Interviewer: The target is a DUF2442 domain-containing protein from Pseudomonadota: MAIQATVTTVYGEERLLYIRLNNMETSNHGVTSQAKFRGFLSMEAYDNKNHFMWEQDIEFIADVSQPLWPQAYEALKAEADLTDAVDLMD

The starting nanobody, numbered sequentially along the chain, is: QVQLVESGGGSVQAGGSLRLSCVASGDISSFLHVGWFRQAPGKEREGVAALYLYDSSTYYADSVKGRFTVSLDNAKNTVYLQMNSLKPEDTALYYCAANSADSSSRSSIDDVDYWGQGTQVTVSA

The two are predicted to dock like this:
């Protein structure tokens, strides 16, 4: 599961990244969960095991009775203001 | 620990050219991105050009597109900025910047791990 979204670089460039959930920590009973996302220059860069180019930690309240990964990605889109995000099947 | 040292600055008349060099003390091929910023007196520091090492893609600020070219010489551990058709508004202190996979940086594309001390470029009318 991944998304493609635009971030602003330190140079002021608007750059499209391939973003994946790297890891997540979920507590029971609806306390704050944490997810770490990493962005790569492309899917090819990820597949080639290149170093990530972008990283963000996201906090959210998980519904542990439902799939967790989709919840983490929705939290990322909302908190990071990734309005142009496109879900990828890969 | 990486050190970046710029050189090649100076004074030139409008329409002229300069080439800036940035020599790194470490292996520059391990960097995630390298690039150039500039700061004119009384202005915010701004990005000028960047090179992303994994895919060799580049970025140029609109104000320098077609006039400036960033390049890398791995054998010399050196990043260059070729500046052509210089204008008085290009007058600024130019900084080399880099981010490395060996750094403990939390975010690579929106941050800089290493800065040079800067080299002055002055373009007279």
């Amino acid at each position: 599961m991944a998304i493609q979204a635009t971030v602003t670089t330190v140079y002021g460039e608007e750059r499209l990244l391939y973003i994946r959930l790297n890891n997540m920590e979920t507590s029971n009973h609806g306390v704050t969960s944490q997810a770490k996302f990493r962005g790569f220059l492309s899917m090819e860069a990820y597949d080639n095991k290149n170093h990530f180019m972008w990283e963000q930690d996201i906090e959210f309240i998980a519904d542990v009775s439902q799939p967790l990964w989709p919840q983490a990605y929705e939290a990322l889109k909302a908190e990071a203001d990734l309005t142009d995000a496109v879900d990828l099947m890969d | 620990q990486v050190q970046l040292v710029e050189s090649g600055g100076g004074s030139v008349q409008a329409g002229g050219s300069l080439r800036l060099s940035c020599v790194a003390s470490g292996d520059i091929s391990s960097f995630l991105h390298v690039g150039w910023f500039r700061q004119a007196p009384g202005k915010e520091r701004e990005g000028v050009a960047a090179l992303y090492l994994y895919d060799s893609s580049t970025y140029y600020a609109d104000s320098v597109k077609g006039r400036f070219t960033v390049s890398l010489d791995n054998a010399k551990n050196t990043v260059y900025l070729q500046m052509n058709s210089l204008k008085p508004e290009d007058t600024a202190l130019y900084y080399c910047a880099a981010n490395s996979a060996d750094s403990s940086s939390r975010s690579s594309i929106d941050d800089v791990d290493y800065w040079g001390q800067g080299t002055q470029v002055t373009v007279s009318a």

Designer: All structures and binding effects here are computational predictions, not laboratory measurements.

Interviewer: The first trial is I to V at position 109. Keep or toss, binding-wise?

Designer: Keep; predicted binding improves, so this becomes the parent sequence. In CDR3, valine retains isoleucine's backbone hydrogen bonds to target V10 and M53 and its packing on T9 and M53, but leaves W54. Binder Y54 gains target L41. The smaller side chain may settle more easily, though the contacts don't clearly explain the gain.

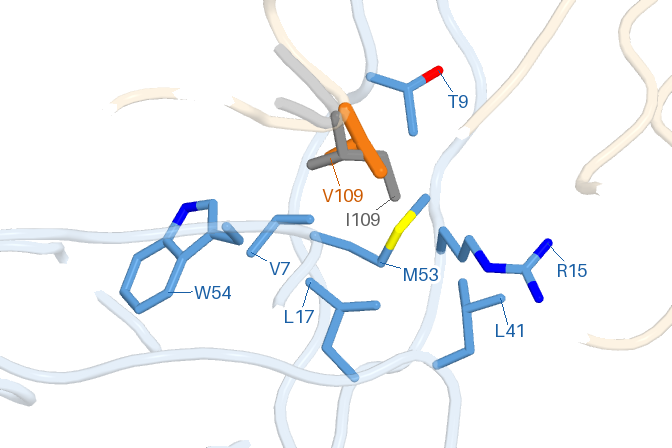
I to V at position 109 near target T9, M53 and W54, with the old side chain gray, the new one orange and target residues blue. Each close-up shows one of several predicted models, with close polar atoms joined by dashes; the text counts only contacts that most of the models share.

Interviewer: What happens to binding with A to E at position 101 and D to Q at position 111?

Designer: It likely drops sharply, so the parent sequence stays. Alanine rests against target H51, which the longer, charged glutamate only grazes. Position 111, also in CDR3, skims target V10 either way. Binder Y52 loses packing on target E13 and L41, and binder Y54 also leaves L41.

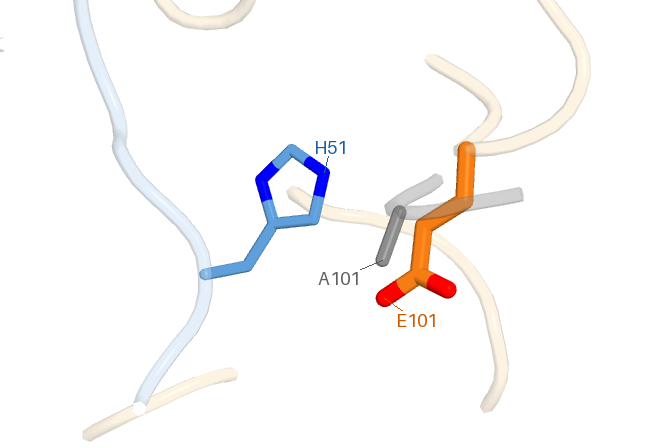
A to E at position 101, with target H51.

Interviewer: Do L to D at position 32, A to L at position 50 and Y to R at position 54 tend to improve or spoil binding?

Designer: They are predicted to spoil it badly, leaving no reliable pose. In the parent sequence, L32 lies against target H51 and M53, A50 against Y11, and Y54 against L41, N50, H51 and M53. Adding charges to these packing sites or crowding Y11 could each be responsible.

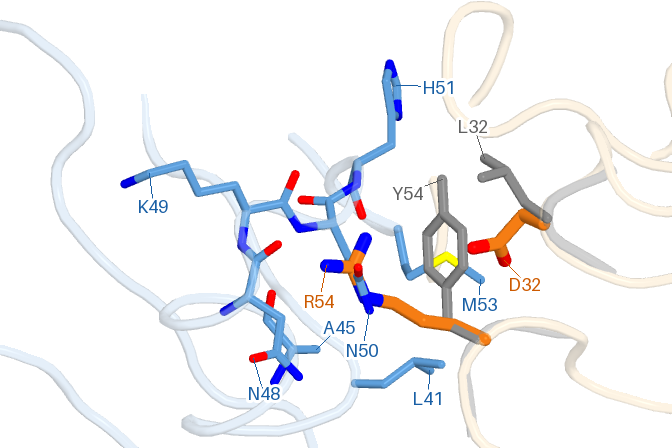
Y to R at position 54 and L to D at position 32, overlaid on the parent pose near target L41, N50, H51 and M53.

Interviewer: L to Y at position 32, L to I at position 53 and D to N at position 110: keep or toss?

Designer: Keep all three; computed binding improves. In CDR1, tyrosine covers target H51 and M53 as leucine did. Position 53 has no lasting contact either way. While aspartate only brushed target T8 to V10, N110 hydrogen-bonds to the backbone of target E55, perhaps helped by shedding a negative charge near that acid.

Binder V34 gains a backbone hydrogen bond to target Y11, and binder Y54 trades target H51 for packing on A45 and a hydrogen bond to N48. No single substitution can take the credit.

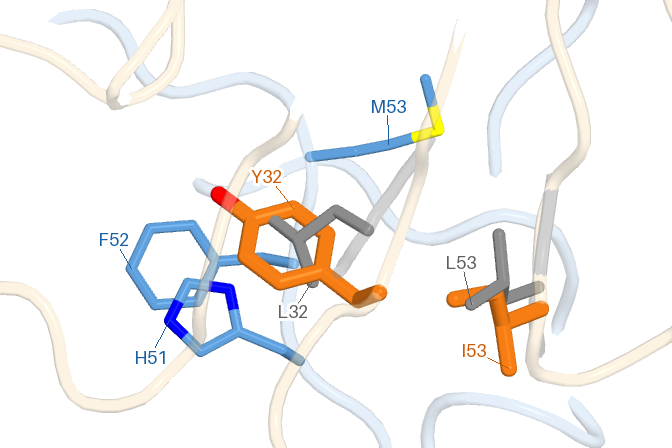
L to Y at position 32 and L to I at position 53, with target H51, F52 and M53.

Interviewer: What happens with Y to M at position 54?

Designer: Binding likely goes down, so tyrosine stays. This CDR2 ring packs on target L41, A45, N48 and N50 and hydrogen-bonds to N48. Methionine lies against N50, H51 and M53 instead, giving up that bond and the helix contacts, which probably explains the decline.

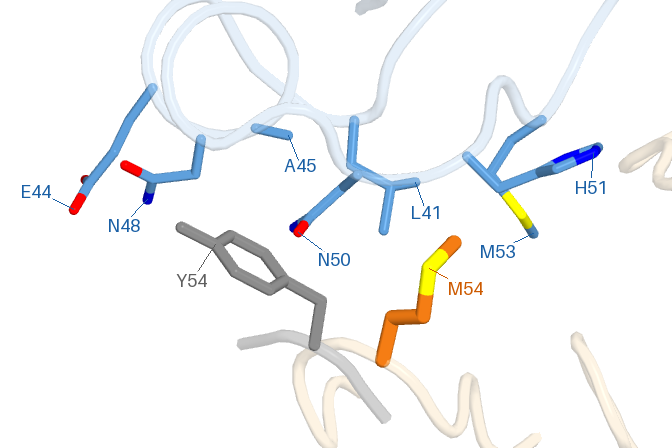
Y to M at position 54, with target L41, A45, N48, N50, H51 and M53.

Interviewer: Do S to D at position 57 and R to V at position 106 help or hurt?

Designer: They hurt predicted binding greatly, and no convincing complex emerges. In the parent sequence, S57 hydrogen-bonds to target R15, while R106 only grazes target H51. Aspartate looks like a natural partner for arginine, so the old contacts don't explain this.

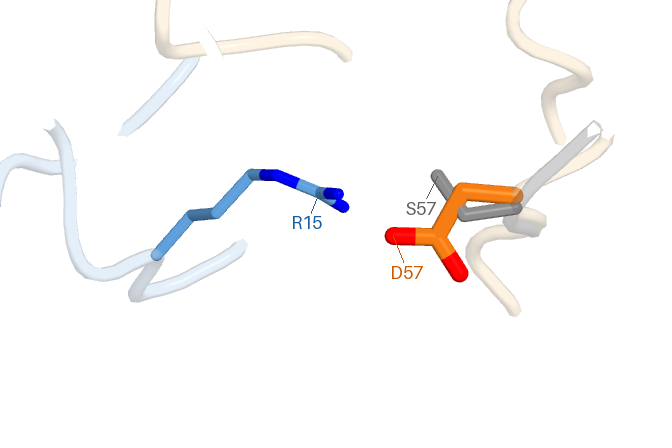
S to D at position 57, overlaid on the parent pose beside target R15.

Interviewer: G to A at position 35, A to R at position 50 and Y to R at position 54: keep or toss?

Designer: Toss; modelled binding is far worse, with no dependable pose. Binder G35 hydrogen-bonds through its backbone to target Y11, and binder A50 packs on that same tyrosine, so larger residues may fill the space it needs. Replacing binder Y54 also removes the ring that reaches target N48.

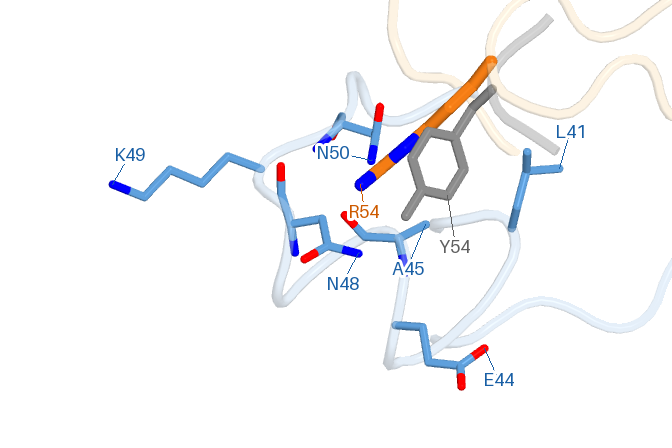
Y to R at position 54, overlaid on the parent pose near target A45, N48 and N50.

Interviewer: What happens with H to F at position 33, Y to H at position 59 and N to H at position 110?

Designer: Binding likely falls steeply, and the pose becomes uncertain. Binder H33 packs on target Y11 and hydrogen-bonds to it, a bond phenylalanine's side chain cannot make. The other substitutions disturb Y59's packing on target Y11 and E13 and N110's bond to target E55. The parent sequence stands.

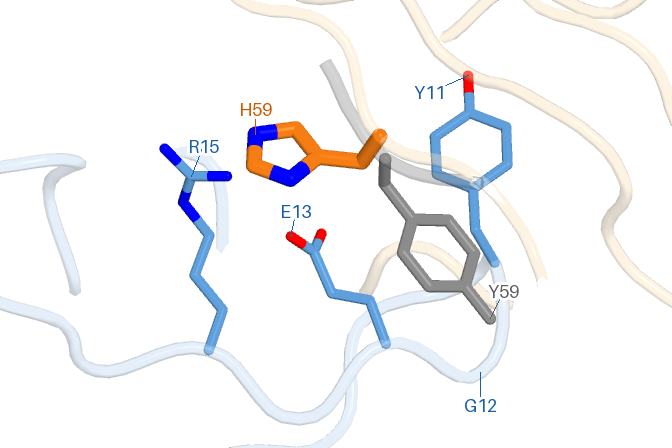
Y to H at position 59, overlaid on the parent pose near target Y11 and E13.

Interviewer: Do D to Q at position 111 and V to I at position 112 tend to improve or spoil binding?

Designer: They improve it in the predictions, and both join the parent sequence. Valine packs on target V10, and the longer isoleucine reaches Y11 too, although binder F37 loses V10. Position 111 still only skims V10. Fuller hydrophobic packing is a plausible reason, but the substitutions aren't separated. Since Q111 is tolerated here, E101 looks the likelier cause of the second trial's drop.

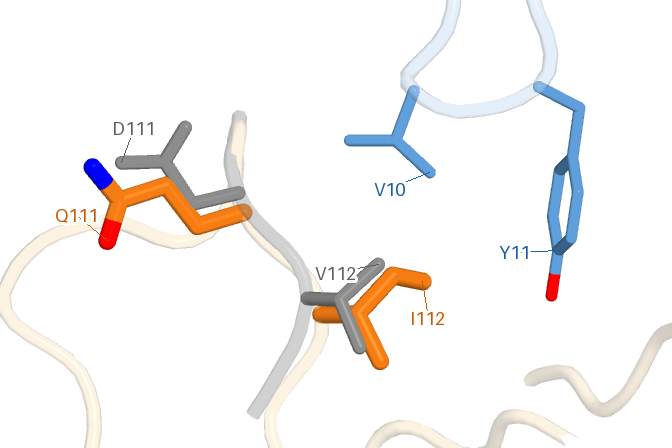
V to I at position 112 and D to Q at position 111, with target V10 and Y11.

Interviewer: Y to T at position 32 and G to D at position 35: keep or toss?

Designer: Toss; expected binding is much worse, with no trustworthy placement. Threonine offers less surface than tyrosine to cover target H51 and M53, and aspartate adds bulk and charge where glycine meets target Y11. Either could matter.

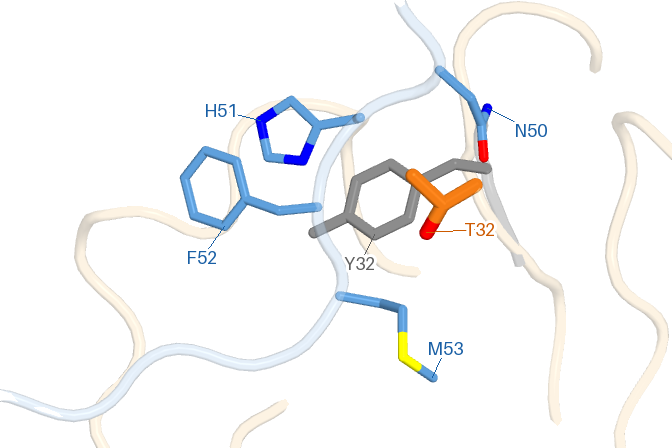
Y to T at position 32, overlaid on the parent pose near target H51 and M53.

Interviewer: What happens with G to I at position 35, Y to S at position 54 and Y to K at position 59?

Designer: Binding likely plunges, and no reliable complex forms, so these are dropped. Isoleucine may crowd target Y11. The others remove one ring that lies on target E44, A45, N48 and N50, and another that lies on Y11 and E13.

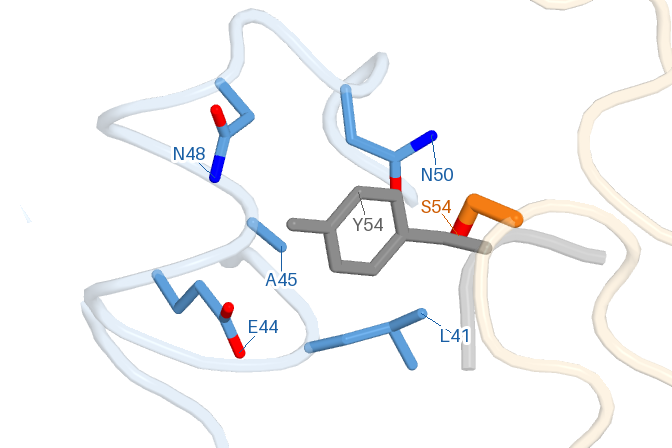
Y to S at position 54, overlaid on the parent pose near target E44, A45, N48 and N50.

Interviewer: Does Y to S at position 32 help or hurt?

Designer: It hurts predicted binding, so tyrosine remains. Serine touches target N50 instead of H51 and M53, and the pose shifts. Binder D55 gains a salt bridge to target R15, but the hydrogen bonds from binder V34 to target Y11 and binder Y54 to target N48 vanish. A large side chain here seems to steady the arrangement.

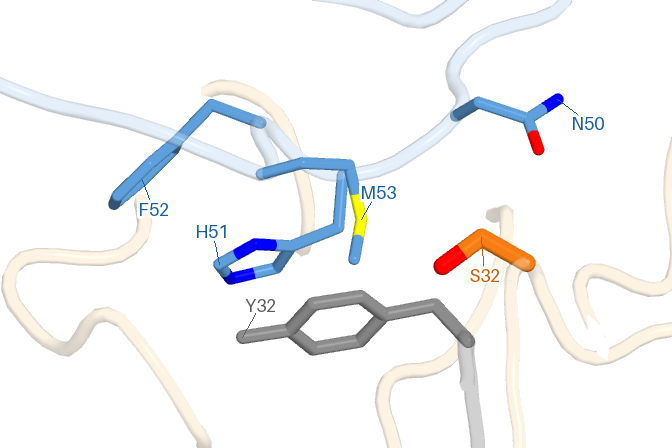
Y to S at position 32, with target N50, H51 and M53.

Interviewer: Y to D at position 59 and N to I at position 110: keep or toss?

Designer: Toss; computed binding is far worse, and the pose is unresolved. Aspartate replaces a ring on target Y11 and E13 with a charge that E13 may repel. Isoleucine lacks the amide with which N110 can bond to target E55's backbone.

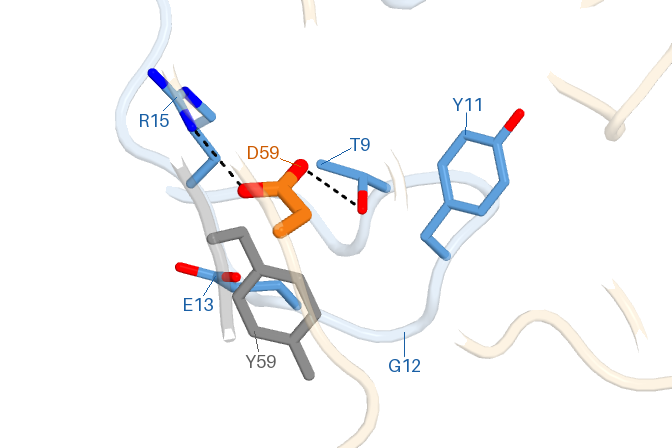
Y to D at position 59, overlaid on the parent pose near target Y11 and E13.

Interviewer: What happens with Y to L at position 54?

Designer: Binding likely goes down, so the parent sequence holds. Leucine keeps target A45 and N50 and picks up L41, but loses E44 and N48, including the hydrogen bond. As with methionine, hydrophobic packing alone apparently cannot replace tyrosine's ring and hydroxyl.

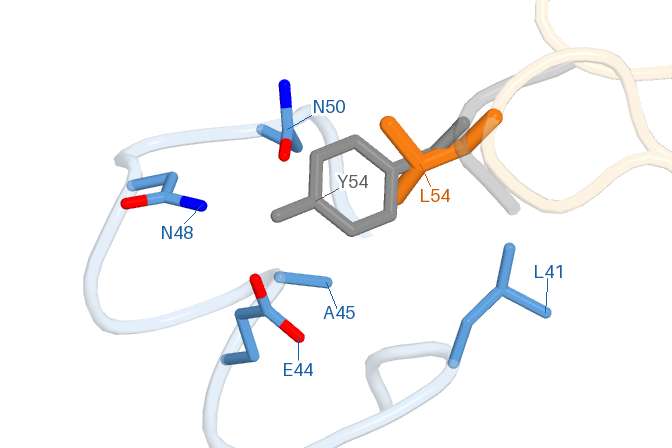
Y to L at position 54, with target L41, E44, A45, N48 and N50.

Interviewer: Do H to M at position 33, Y to H at position 54 and Y to V at position 59 improve or spoil binding?

Designer: They are predicted to spoil it severely, with no credible pose. Binder H33 and Y59 both contact target Y11, and both lose their rings. Histidine at 54 may be too short to reach target N48. Their separate effects are unknown, and none is kept.

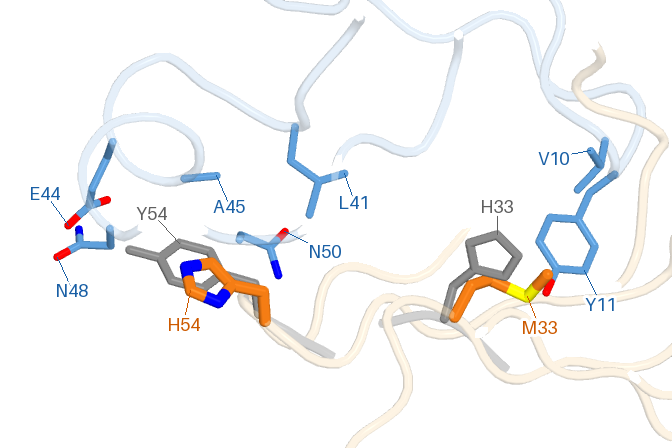
Y to H at position 54 and H to M at position 33, overlaid on the parent pose near target Y11, A45 and N48.

Interviewer: V to I at position 109 and N to D at position 110: keep or toss?

Designer: Toss; modelled binding is far worse. In the parent sequence, V109 packs along target F52, M53, W54 and E55, and N110 bonds to E55's backbone. Neither replacement holds a stable contact, and binder V34 loses its bond to target Y11. Both are the starting residues, so their fit seems to depend on the rest of the binder.

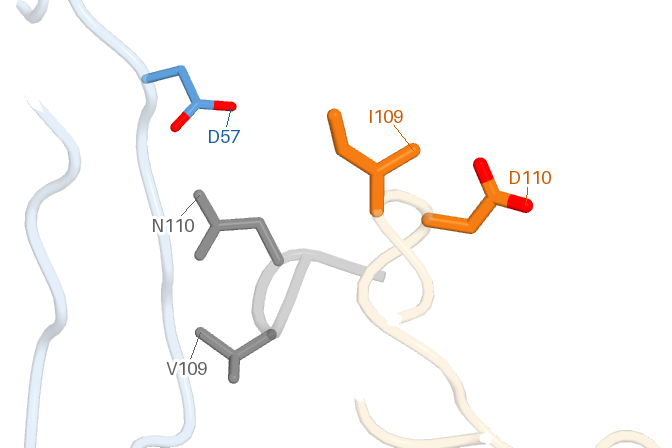
V to I at position 109 and N to D at position 110, with the parent binder overlaid on the new pose and target D57 drawn.

Interviewer: Which design comes out best?

Designer: The one from the ninth trial, carrying Y32, I53, V109, N110, Q111 and I112. It has a confidently modelled interface and far better predicted binding than the start: QVQLVESGGGSVQAGGSLRLSCVASGDISSFYHVGWFRQAPGKEREGVAALYIYDSSTYYADSVKGRFTVSLDNAKNTVYLQMNSLKPEDTALYYCAANSADSSSRSSVNQIDYWGQGTQVTVSA

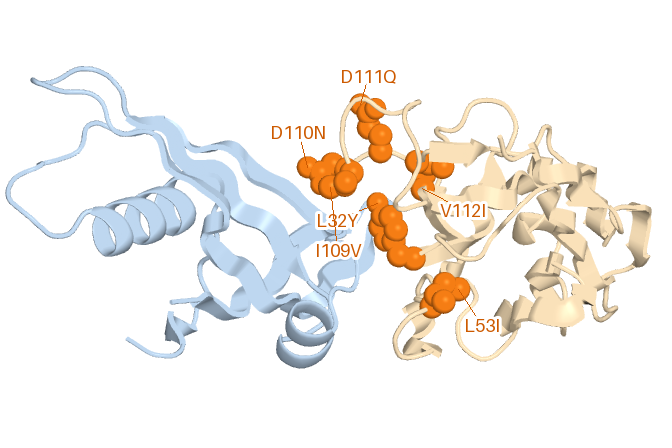
The final complex, with the target pale blue, the binder pale orange and side chains that differ from the start as orange spheres.

Interviewer: What does this target want from a binder?

Designer: The predictions favor enclosing target Y11 with binder H33, F37, Y52, Y59 and I112, with backbone hydrogen bonds from V34 and G35. Small residues at 35 and 50 appear to leave it room, though those positions only changed alongside others.

Single substitutions support tyrosine at 54, bonding to target N48, a large side chain at 32 over target H51 and M53, and valine at 109 along the M53 strand. The best design also has hydrogen bonds from binder Y52, S57 and N110 to target E13, R15 and E55, respectively, and a small A101 against target H51.

The predictions argue against crowding target Y11, stripping away the interface's aromatic rings, or putting charges where uncharged side chains pack.